Interviewer: What surface does this nanobody cover on its target, a pyridoxamine 5'-phosphate oxidase N-terminal domain-containing protein?

The target is: MNLTEKQKELLNRRKVVALATASKDADPQVTFVEINLVEDDDLVFTDNQMTTARNNILENGKVVLMAFEQDYGYCLKLFGTAQYHTGGERFEYVKHLADNEGFSPRAAVVITIEHVIEFS

The starting nanobody is: QVQLVESGGGLVQPGGRLRLSCAASGFPFRLYDMQWYRQSPGTERELVAAIGALVPFTDYGDSVKGRFTISRDNAKTTVYLEMNSLKPEDTATYYCSASREDVEYWGRGTQVTVSS

Co-folded model of the target and the binder:
Amino acid sequence: MNLTEKQKELLNRRKVVALATASKDADPQVTFVEINLVEDDDLVFTDNQMTTARNNILENGKVVLMAFEQDYGYCLKLFGTAQYHTGGERFEYVKHLADNEGFSPRAAVVITIEHVIEFS
Amino acid sequence: QVQLVESGGGLVQPGGRLRLSCAASGFPFRLYDMQWYRQSPGTERELVAAIGALVPFTDYGDSVKGRFTISRDNAKTTVYLEMNSLKPEDTATYYCSASREDVEYWGRGTQVTVSS
């Protein structure tokens, strides 16, 4: 599912977003992630130090992301499937990001966007 | 190597003010909720103030509300506690903490003494 230009603009501006994951037993987890790349139908963030969210993603990949303007006047929920990449092009991309300098990236997490809900 | 280093503590008279700083390194600071806790000898550690990672959600302990202000500077990877109208009961060791998911980091603390 392709993101609109308005949706991509929010994600590029509001880089720190909420990530919801769950275990196979429906134990939920919410954490913050920083989006490193926004494409038409996916987005990428880095796993440097994730714990429960990483385990959930490795188990089932189902995720929701939530982004919003600081004044809450525009909000975005992104439903998708996460893939955990420890090699390949997406991993090489996050490894060499200036934002990851001083950290040891373990993976690139790639979210394929399946459904979008917007509020304004 | 994760570090949280508190500073700005000291001795102050009742009614005075102090500003605590907590310099953070070794983790992606902007993704972590930050807190100040305090503890006096013989008491349990109590939450003083908290500030969220995503939006400026703040929370305060009842005894400091209106007197203390927490803030953060993501560019300097530092969290602050402005302490006004200090009282003898504010005397404690103040600890900075950072939390995300199941991870929690703690500083070594800085002493604040309000002499009556």

Designer: It covers strands bearing the target's Val16, Phe32, Glu34 and Phe68, a mostly polar stretch from Gln49 to Ala53, and a loop at Phe103. Numbering is sequential along each chain, not an antibody scheme. Every structure and outcome here is a computed prediction, not an assay result.

Interviewer: Do the binder mutations Arg100 to Ser and Tyr105 to Ile mature affinity?

Designer: No, predicted affinity stays flat, so the parent, our best design so far, stays. In the CDR3 loop, serine keeps arginine's hydrogen bond to target Thr31 but loses the one to the Phe32 backbone. Binder position 105 gives up only a glancing contact.

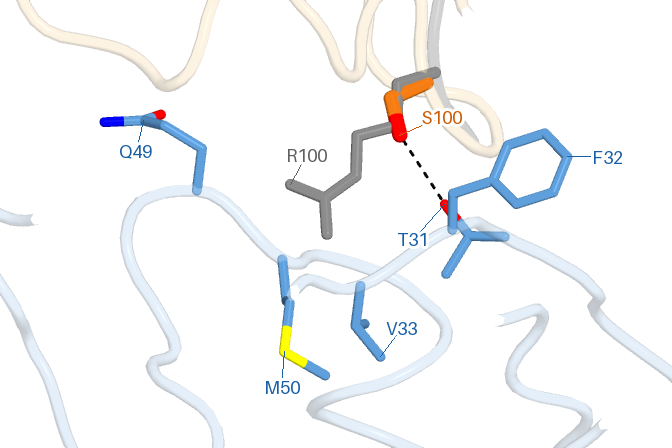
Arg100 to Ser near target Thr31 and Phe32, with the old side chain gray, the new one orange and target residues blue. Dashes in these pictures mark polar contacts in a single prediction; the text goes by what most predictions agree on, which may be fewer bonds.

Interviewer: Do Arg30 to Lys, Asp33 to Ser, Val55 to Ile and Glu101 to Gln make it stickier?

Designer: No, it is predicted to be less sticky, with no reliable bound arrangement. In the parent, Arg30 forms a salt bridge with target Glu34, and Glu101 hydrogen-bonds to the backbone of target Thr51, Thr52 and Ala53. Neutral glutamine may suit that backbone less well, but any of the four mutations could contribute.

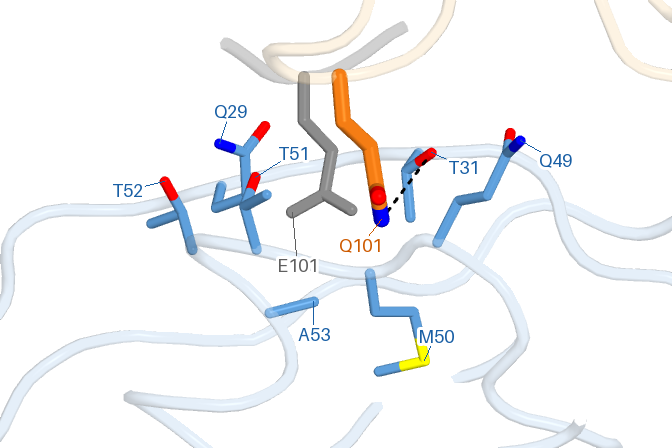
Glu101 to Gln beside target Thr51, Thr52 and Ala53.

Interviewer: Does the binder's Ala53 to Phe favour binding or disfavour it?

Designer: It disfavours predicted binding. The alanine, in CDR2, rests against target Phe32, while the mutant finds no convincing placement. A ring probably needs more room than this spot offers.

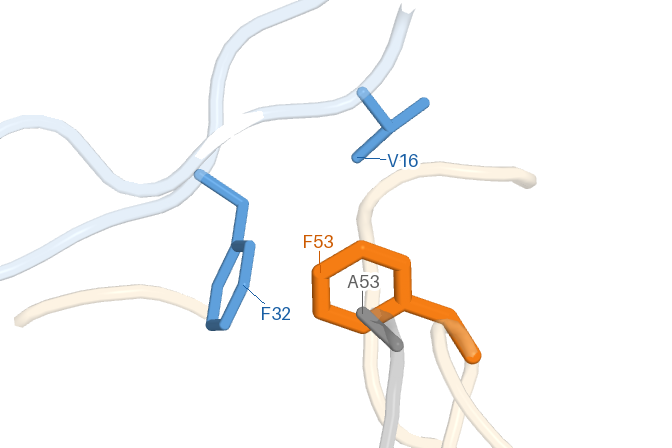
Binder Ala53 to Phe near target Val16 and Phe32.

Interviewer: Would Pro28 to Lys count as affinity-maturing?

Designer: Yes, predicted affinity improves, and this becomes the parent. Proline, in CDR1, only lies against target Phe103. Lysine keeps that contact and adds a salt bridge to Glu34 and hydrogen bonds to Asn100 and the Asp99 backbone. Its reach and charged tip seem to outweigh a lost bond between binder Tyr32 and target Gln49.

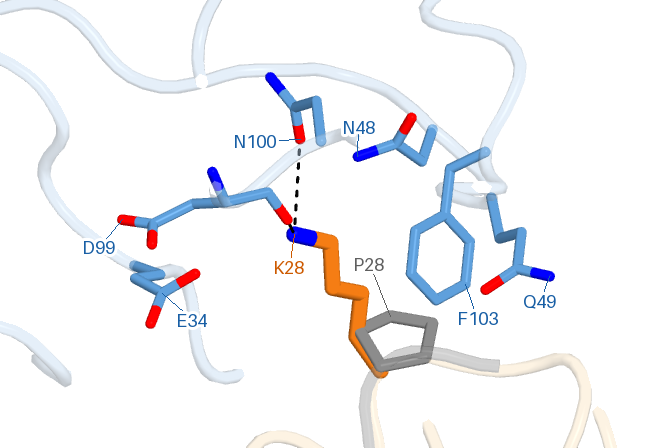
Pro28 to Lys among target Glu34, Asp99, Asn100 and Phe103.

Interviewer: Is the binder stickier with Leu31 to Met?

Designer: No, less sticky in the model. Leucine nestles against target Val16, Phe32, Val33 and Glu34, and methionine loses Phe32. A branched side chain may fill this patch better than a flexible, linear one.

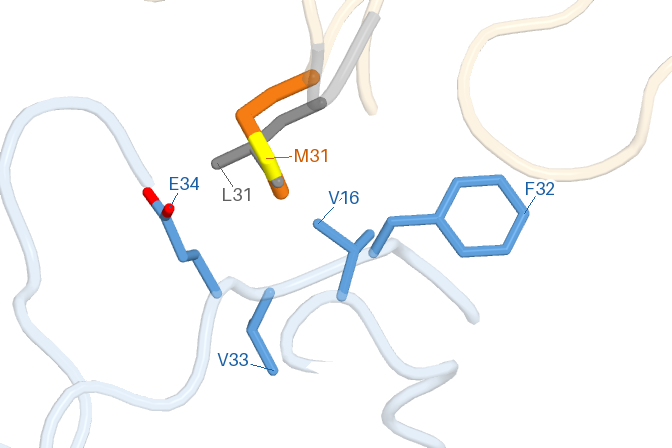
Leu31 to Met with target Val16, Phe32, Val33 and Glu34.

Interviewer: Do Ala53 to Pro and Leu54 to Val favour binding?

Designer: They favour it in the prediction, and both carry forward. Proline keeps alanine's contact with target Phe32, while valine keeps Phe32 and Phe68 but loses Val16. Binder Phe57 now meets target Tyr72, and Lys28 trades its salt bridge for a backbone hydrogen bond to target Gln49. These compact, less flexible residues may seat CDR2 better, though neither earns the credit alone.

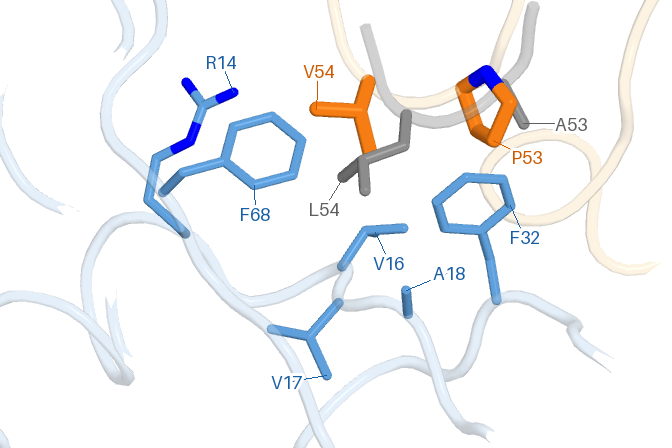
Ala53 to Pro and Leu54 to Val near target Val16, Phe32 and Phe68.

Interviewer: Do Leu31 to Phe, Tyr32 to Ser, Pro53 to Leu and Pro56 to Phe mature affinity?

Designer: No, they erode predicted affinity severely, and no dependable complex emerges. The parent's Leu31 and Pro53 sit directly on the target's strands, so crowding is plausible, though the other two mutations may also matter.

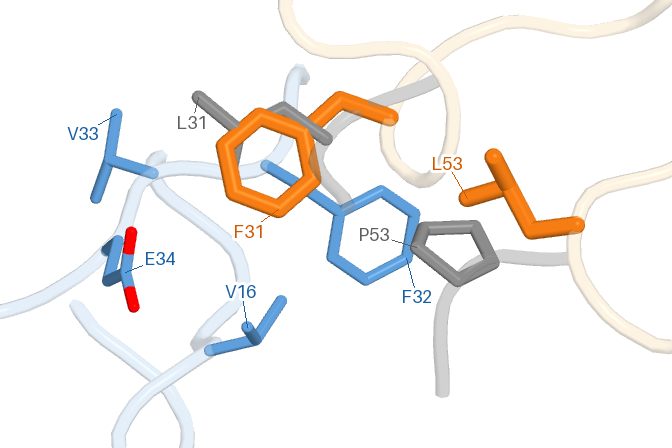
Leu31 to Phe and Pro53 to Leu near target Val16, Phe32 and Val33.

Interviewer: Does Val103 to Ile make it stickier?

Designer: No, it is modelled as about equally sticky. Valine grazes target Thr51, and the longer isoleucine settles against Thr51 and Gln49, without evident benefit. Valine stays.

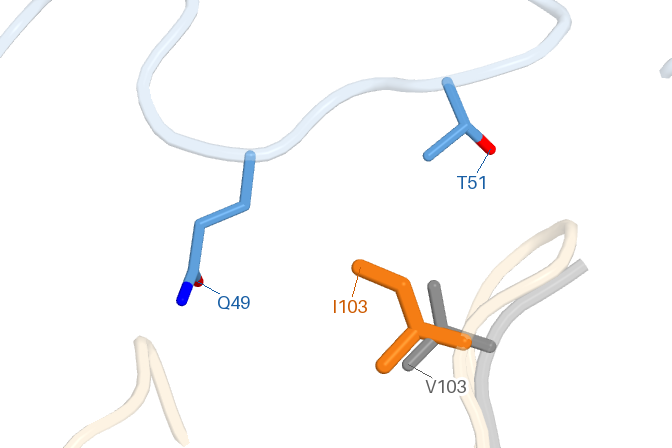
Val103 to Ile beside target Gln49 and Thr51.

Interviewer: Do Lys28 to Met and Tyr32 to Met favour or disfavour binding?

Designer: Neither, the prediction suggests. Met28 loses the hydrogen bonds to target Asp99 and Asn100 but lies along Asn48 and Phe103, so packing may compensate. Met32 loses only tyrosine's faint touch on target Gln49. The parent stands.

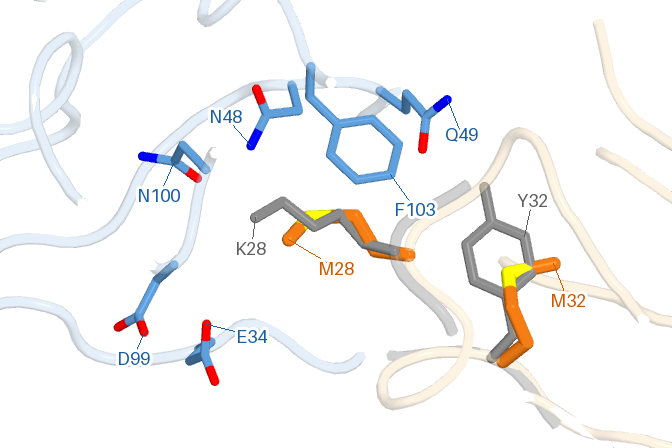
Lys28 to Met and Tyr32 to Met near target Asn48, Gln49, Asn100 and Phe103.

Interviewer: Would Phe27 to Tyr, Leu31 to Arg, Arg100 to Ser and Asp102 to Glu be affinity-maturing?

Designer: No, computed affinity erodes. Arg31 bonds to the target's Phe32 backbone but abandons leucine's contacts with Val16 and Glu34, while Ser100 loses its bond to that backbone. Glu102 swaps target Thr51 for Gln29, and position 27 remains peripheral. Putting a charge on a largely hydrophobic patch is one possible cost.

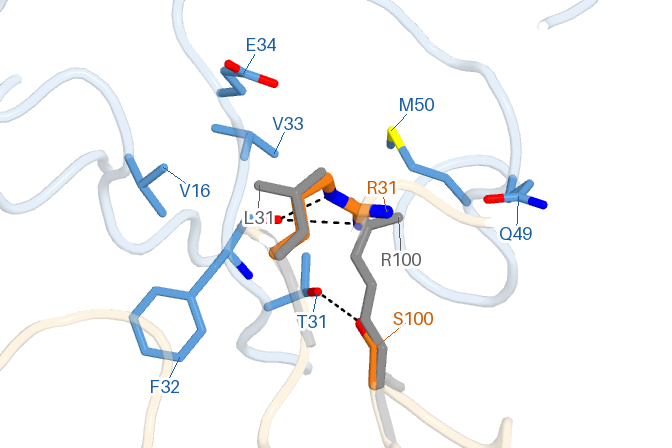
Leu31 to Arg and Arg100 to Ser with target Val16, Thr31, Phe32 and Glu34.

Interviewer: Is it stickier with Tyr32 to Phe?

Designer: No, about equally sticky by prediction, so tyrosine stays. Either ring just brushes target Gln49, suggesting the hydroxyl does little in this parent.

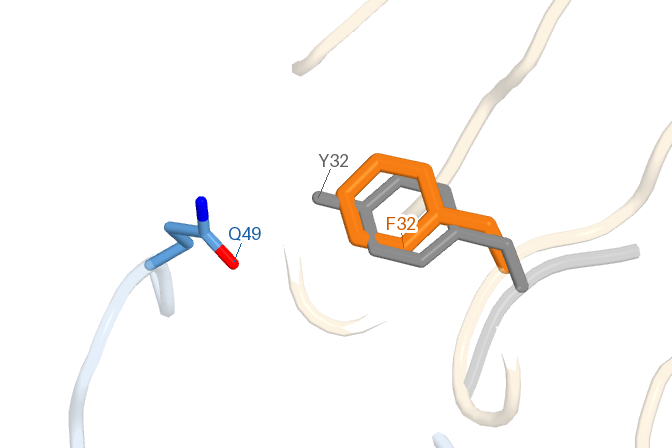
Tyr32 to Phe beside target Gln49.

Interviewer: How does binding fare with Phe27 to Trp, Pro56 to Phe, Arg100 to Tyr and Glu101 to Gln?

Designer: They strongly disfavour predicted binding. There is no trustworthy placement to inspect. The design adds bulk and replaces two residues that hydrogen-bond to the target's backbone, and either could hurt.

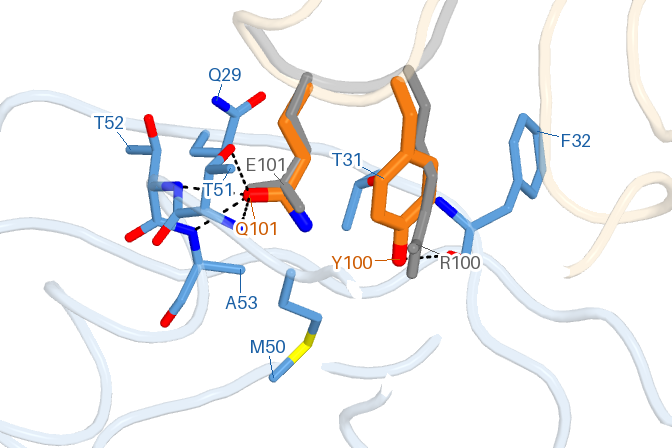
Arg100 to Tyr and Glu101 to Gln near target Thr31, Phe32, Thr51 and Thr52.

Interviewer: Does affinity mature with Lys28 to Arg, Pro56 to Asp, Arg100 to Asp and Asp102 to Glu?

Designer: No, predicted affinity falls sharply. Arg28 bridges to target Glu34, Glu102 adds a bond to Gln29, and Asp56 still meets Gln70. But Asp100 loses both of arginine's hydrogen bonds, and binder Phe57 leaves target Tyr72. Three consecutive acidic residues in CDR3 may also repel one another.

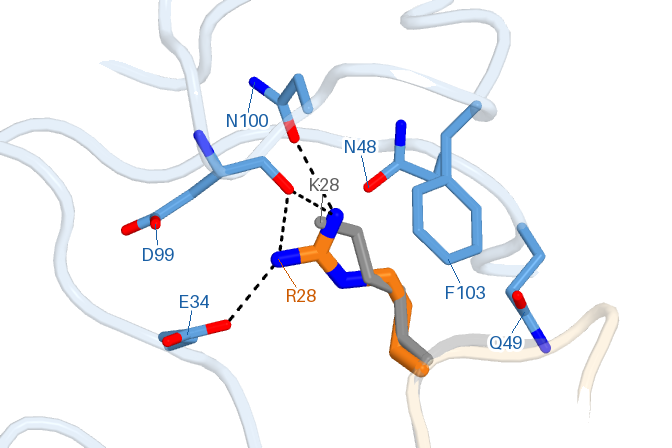
Lys28 to Arg among target Glu34, Asp99, Asn100 and Phe103.

Interviewer: Do Tyr32 to Phe, Gly52 to Leu, Val55 to Gly and Asp102 to Glu make it stickier?

Designer: Yes, stickier in the model, and all four enter the parent. Glu102 keeps aspartate's hydrogen bonds to target Thr51 and Thr52 and adds one to the Thr52 backbone, perhaps through its longer reach. The other three only skim the target. Still, Glu102 also appears in two losing designs, so the gain belongs to the combination.

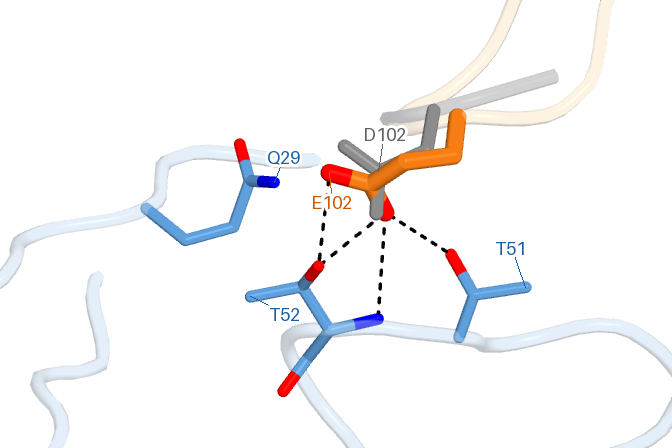
Asp102 to Glu beside target Gln29, Thr51 and Thr52.

Interviewer: Do Gly26 to His and Val54 to Ile favour or disfavour binding?

Designer: Neither, it seems from the prediction, so they are dropped. Isoleucine adds target Phe68 to valine's contacts with Val16 and Phe32, while histidine hardly reaches target Phe103. Valine may already supply enough hydrophobic surface.

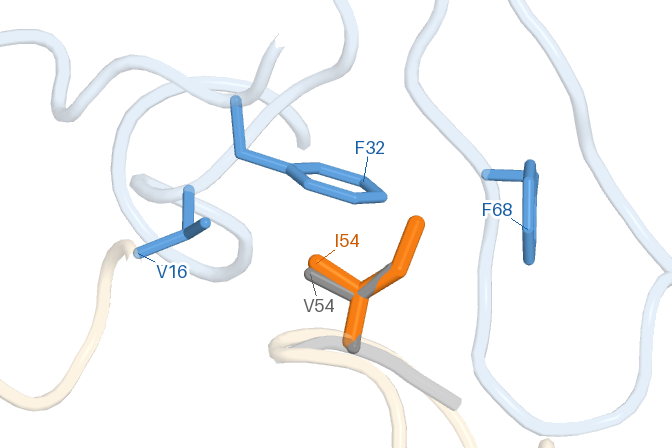
Val54 to Ile with target Val16, Phe32 and Phe68.

Interviewer: Is Gly26 to Ser affinity-maturing?

Designer: No, computed affinity stays flat, and glycine remains. It only grazes target Gln49 and Phe103, and serine only Phe103, as suits a position on the rim.

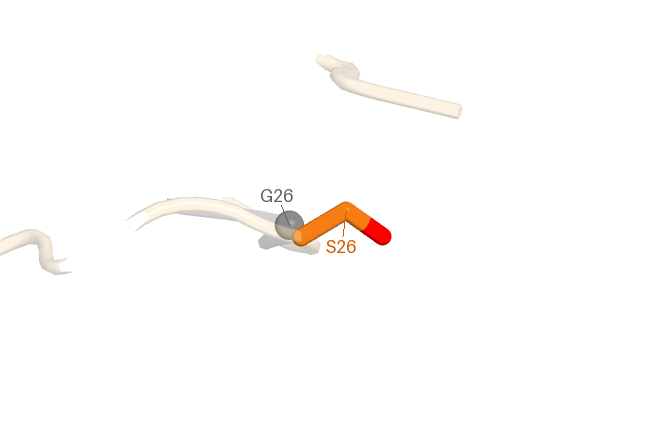
Gly26 to Ser, with no target residue close enough to be drawn.

Interviewer: Do Glu101 to Tyr and Glu102 to Gln make the binder stickier?

Designer: No, it is predicted to be far less sticky, with no credible bound structure. Both carboxylates that hydrogen-bond around target Thr51 and Thr52 disappear. Backbone amides at the start of a helix often welcome negative charge, which may explain the loss, along with tyrosine's bulk.

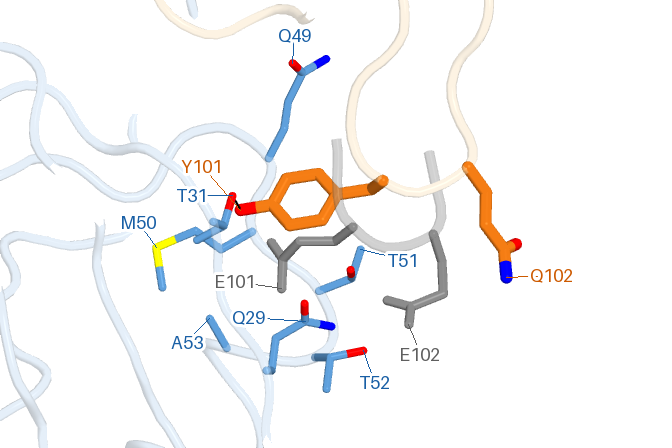
Glu101 to Tyr and Glu102 to Gln near target Thr51, Thr52 and Ala53.

Interviewer: Do Phe27 to Leu and Pro56 to Asn favour binding?

Designer: Predicted binding hardly moves, and the parent stays. Position 27 remains marginal. Asn56 loses proline's contact with target Tyr72, possibly offset by binder Gly26 bonding to target Gln49 and binder Val103 meeting Thr51.

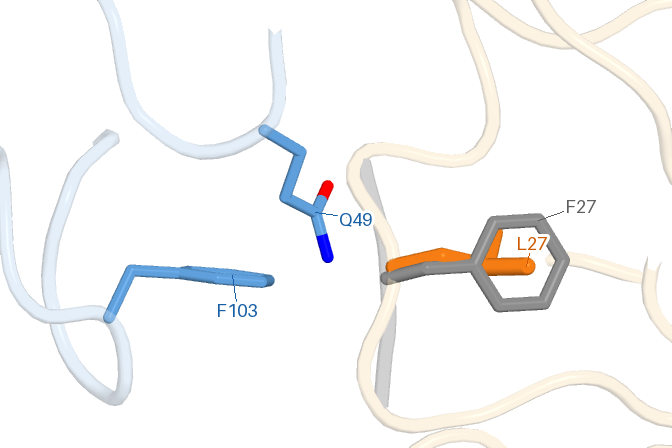
Phe27 to Leu near target Gln49 and Phe103.

Interviewer: Which design comes out best overall?

Designer: The one carrying Pro28 to Lys, Tyr32 to Phe, Gly52 to Leu, Ala53 to Pro, Leu54 to Val, Val55 to Gly and Asp102 to Glu. Its predicted binding is far better than the starting design's, with moderate confidence in the interface.

Its sequence is: QVQLVESGGGLVQPGGRLRLSCAASGFKFRLFDMQWYRQSPGTERELVAAILPVGPFTDYGDSVKGRFTISRDNAKTTVYLEMNSLKPEDTATYYCSASREEVEYWGRGTQVTVSS

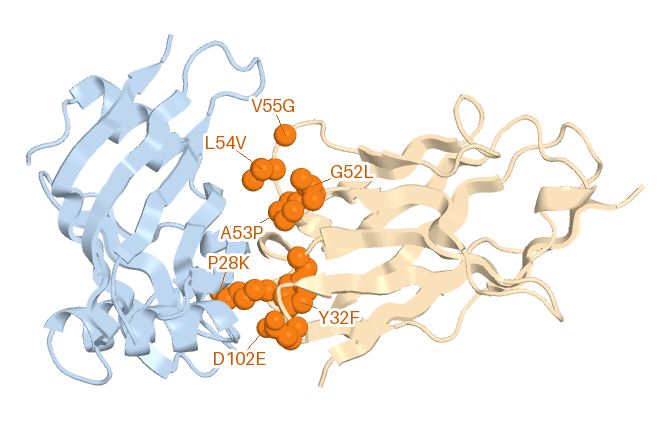
The whole final complex, with the target pale blue, the binder pale orange and side chains that differ from the start as orange spheres.

Interviewer: So what does this target want from a binder?

Designer: The predictions favour compact hydrophobic residues on its strands: binder Leu31 against target Val16 and Val33, Pro53 and valine or isoleucine at 54 against target Phe32, and the aromatic Phe57 against Phe68 and Tyr72.

They also favour polar anchors. Binder Glu101 and Glu102 hydrogen-bond around target Thr51 and Thr52, Arg30 pairs with target Glu34, and Arg100 bonds to Thr31, although serine is tolerated there in one design. Position 28 suits a long side chain such as lysine, apparently without needing its charge, while binder positions 26, 27 and 32 look more forgiving.

The predictions argue against bulk at binder position 53 and against replacing Leu31. Designs that replace Glu101, or put aspartate or tyrosine at 100, also fare poorly, though always alongside other mutations.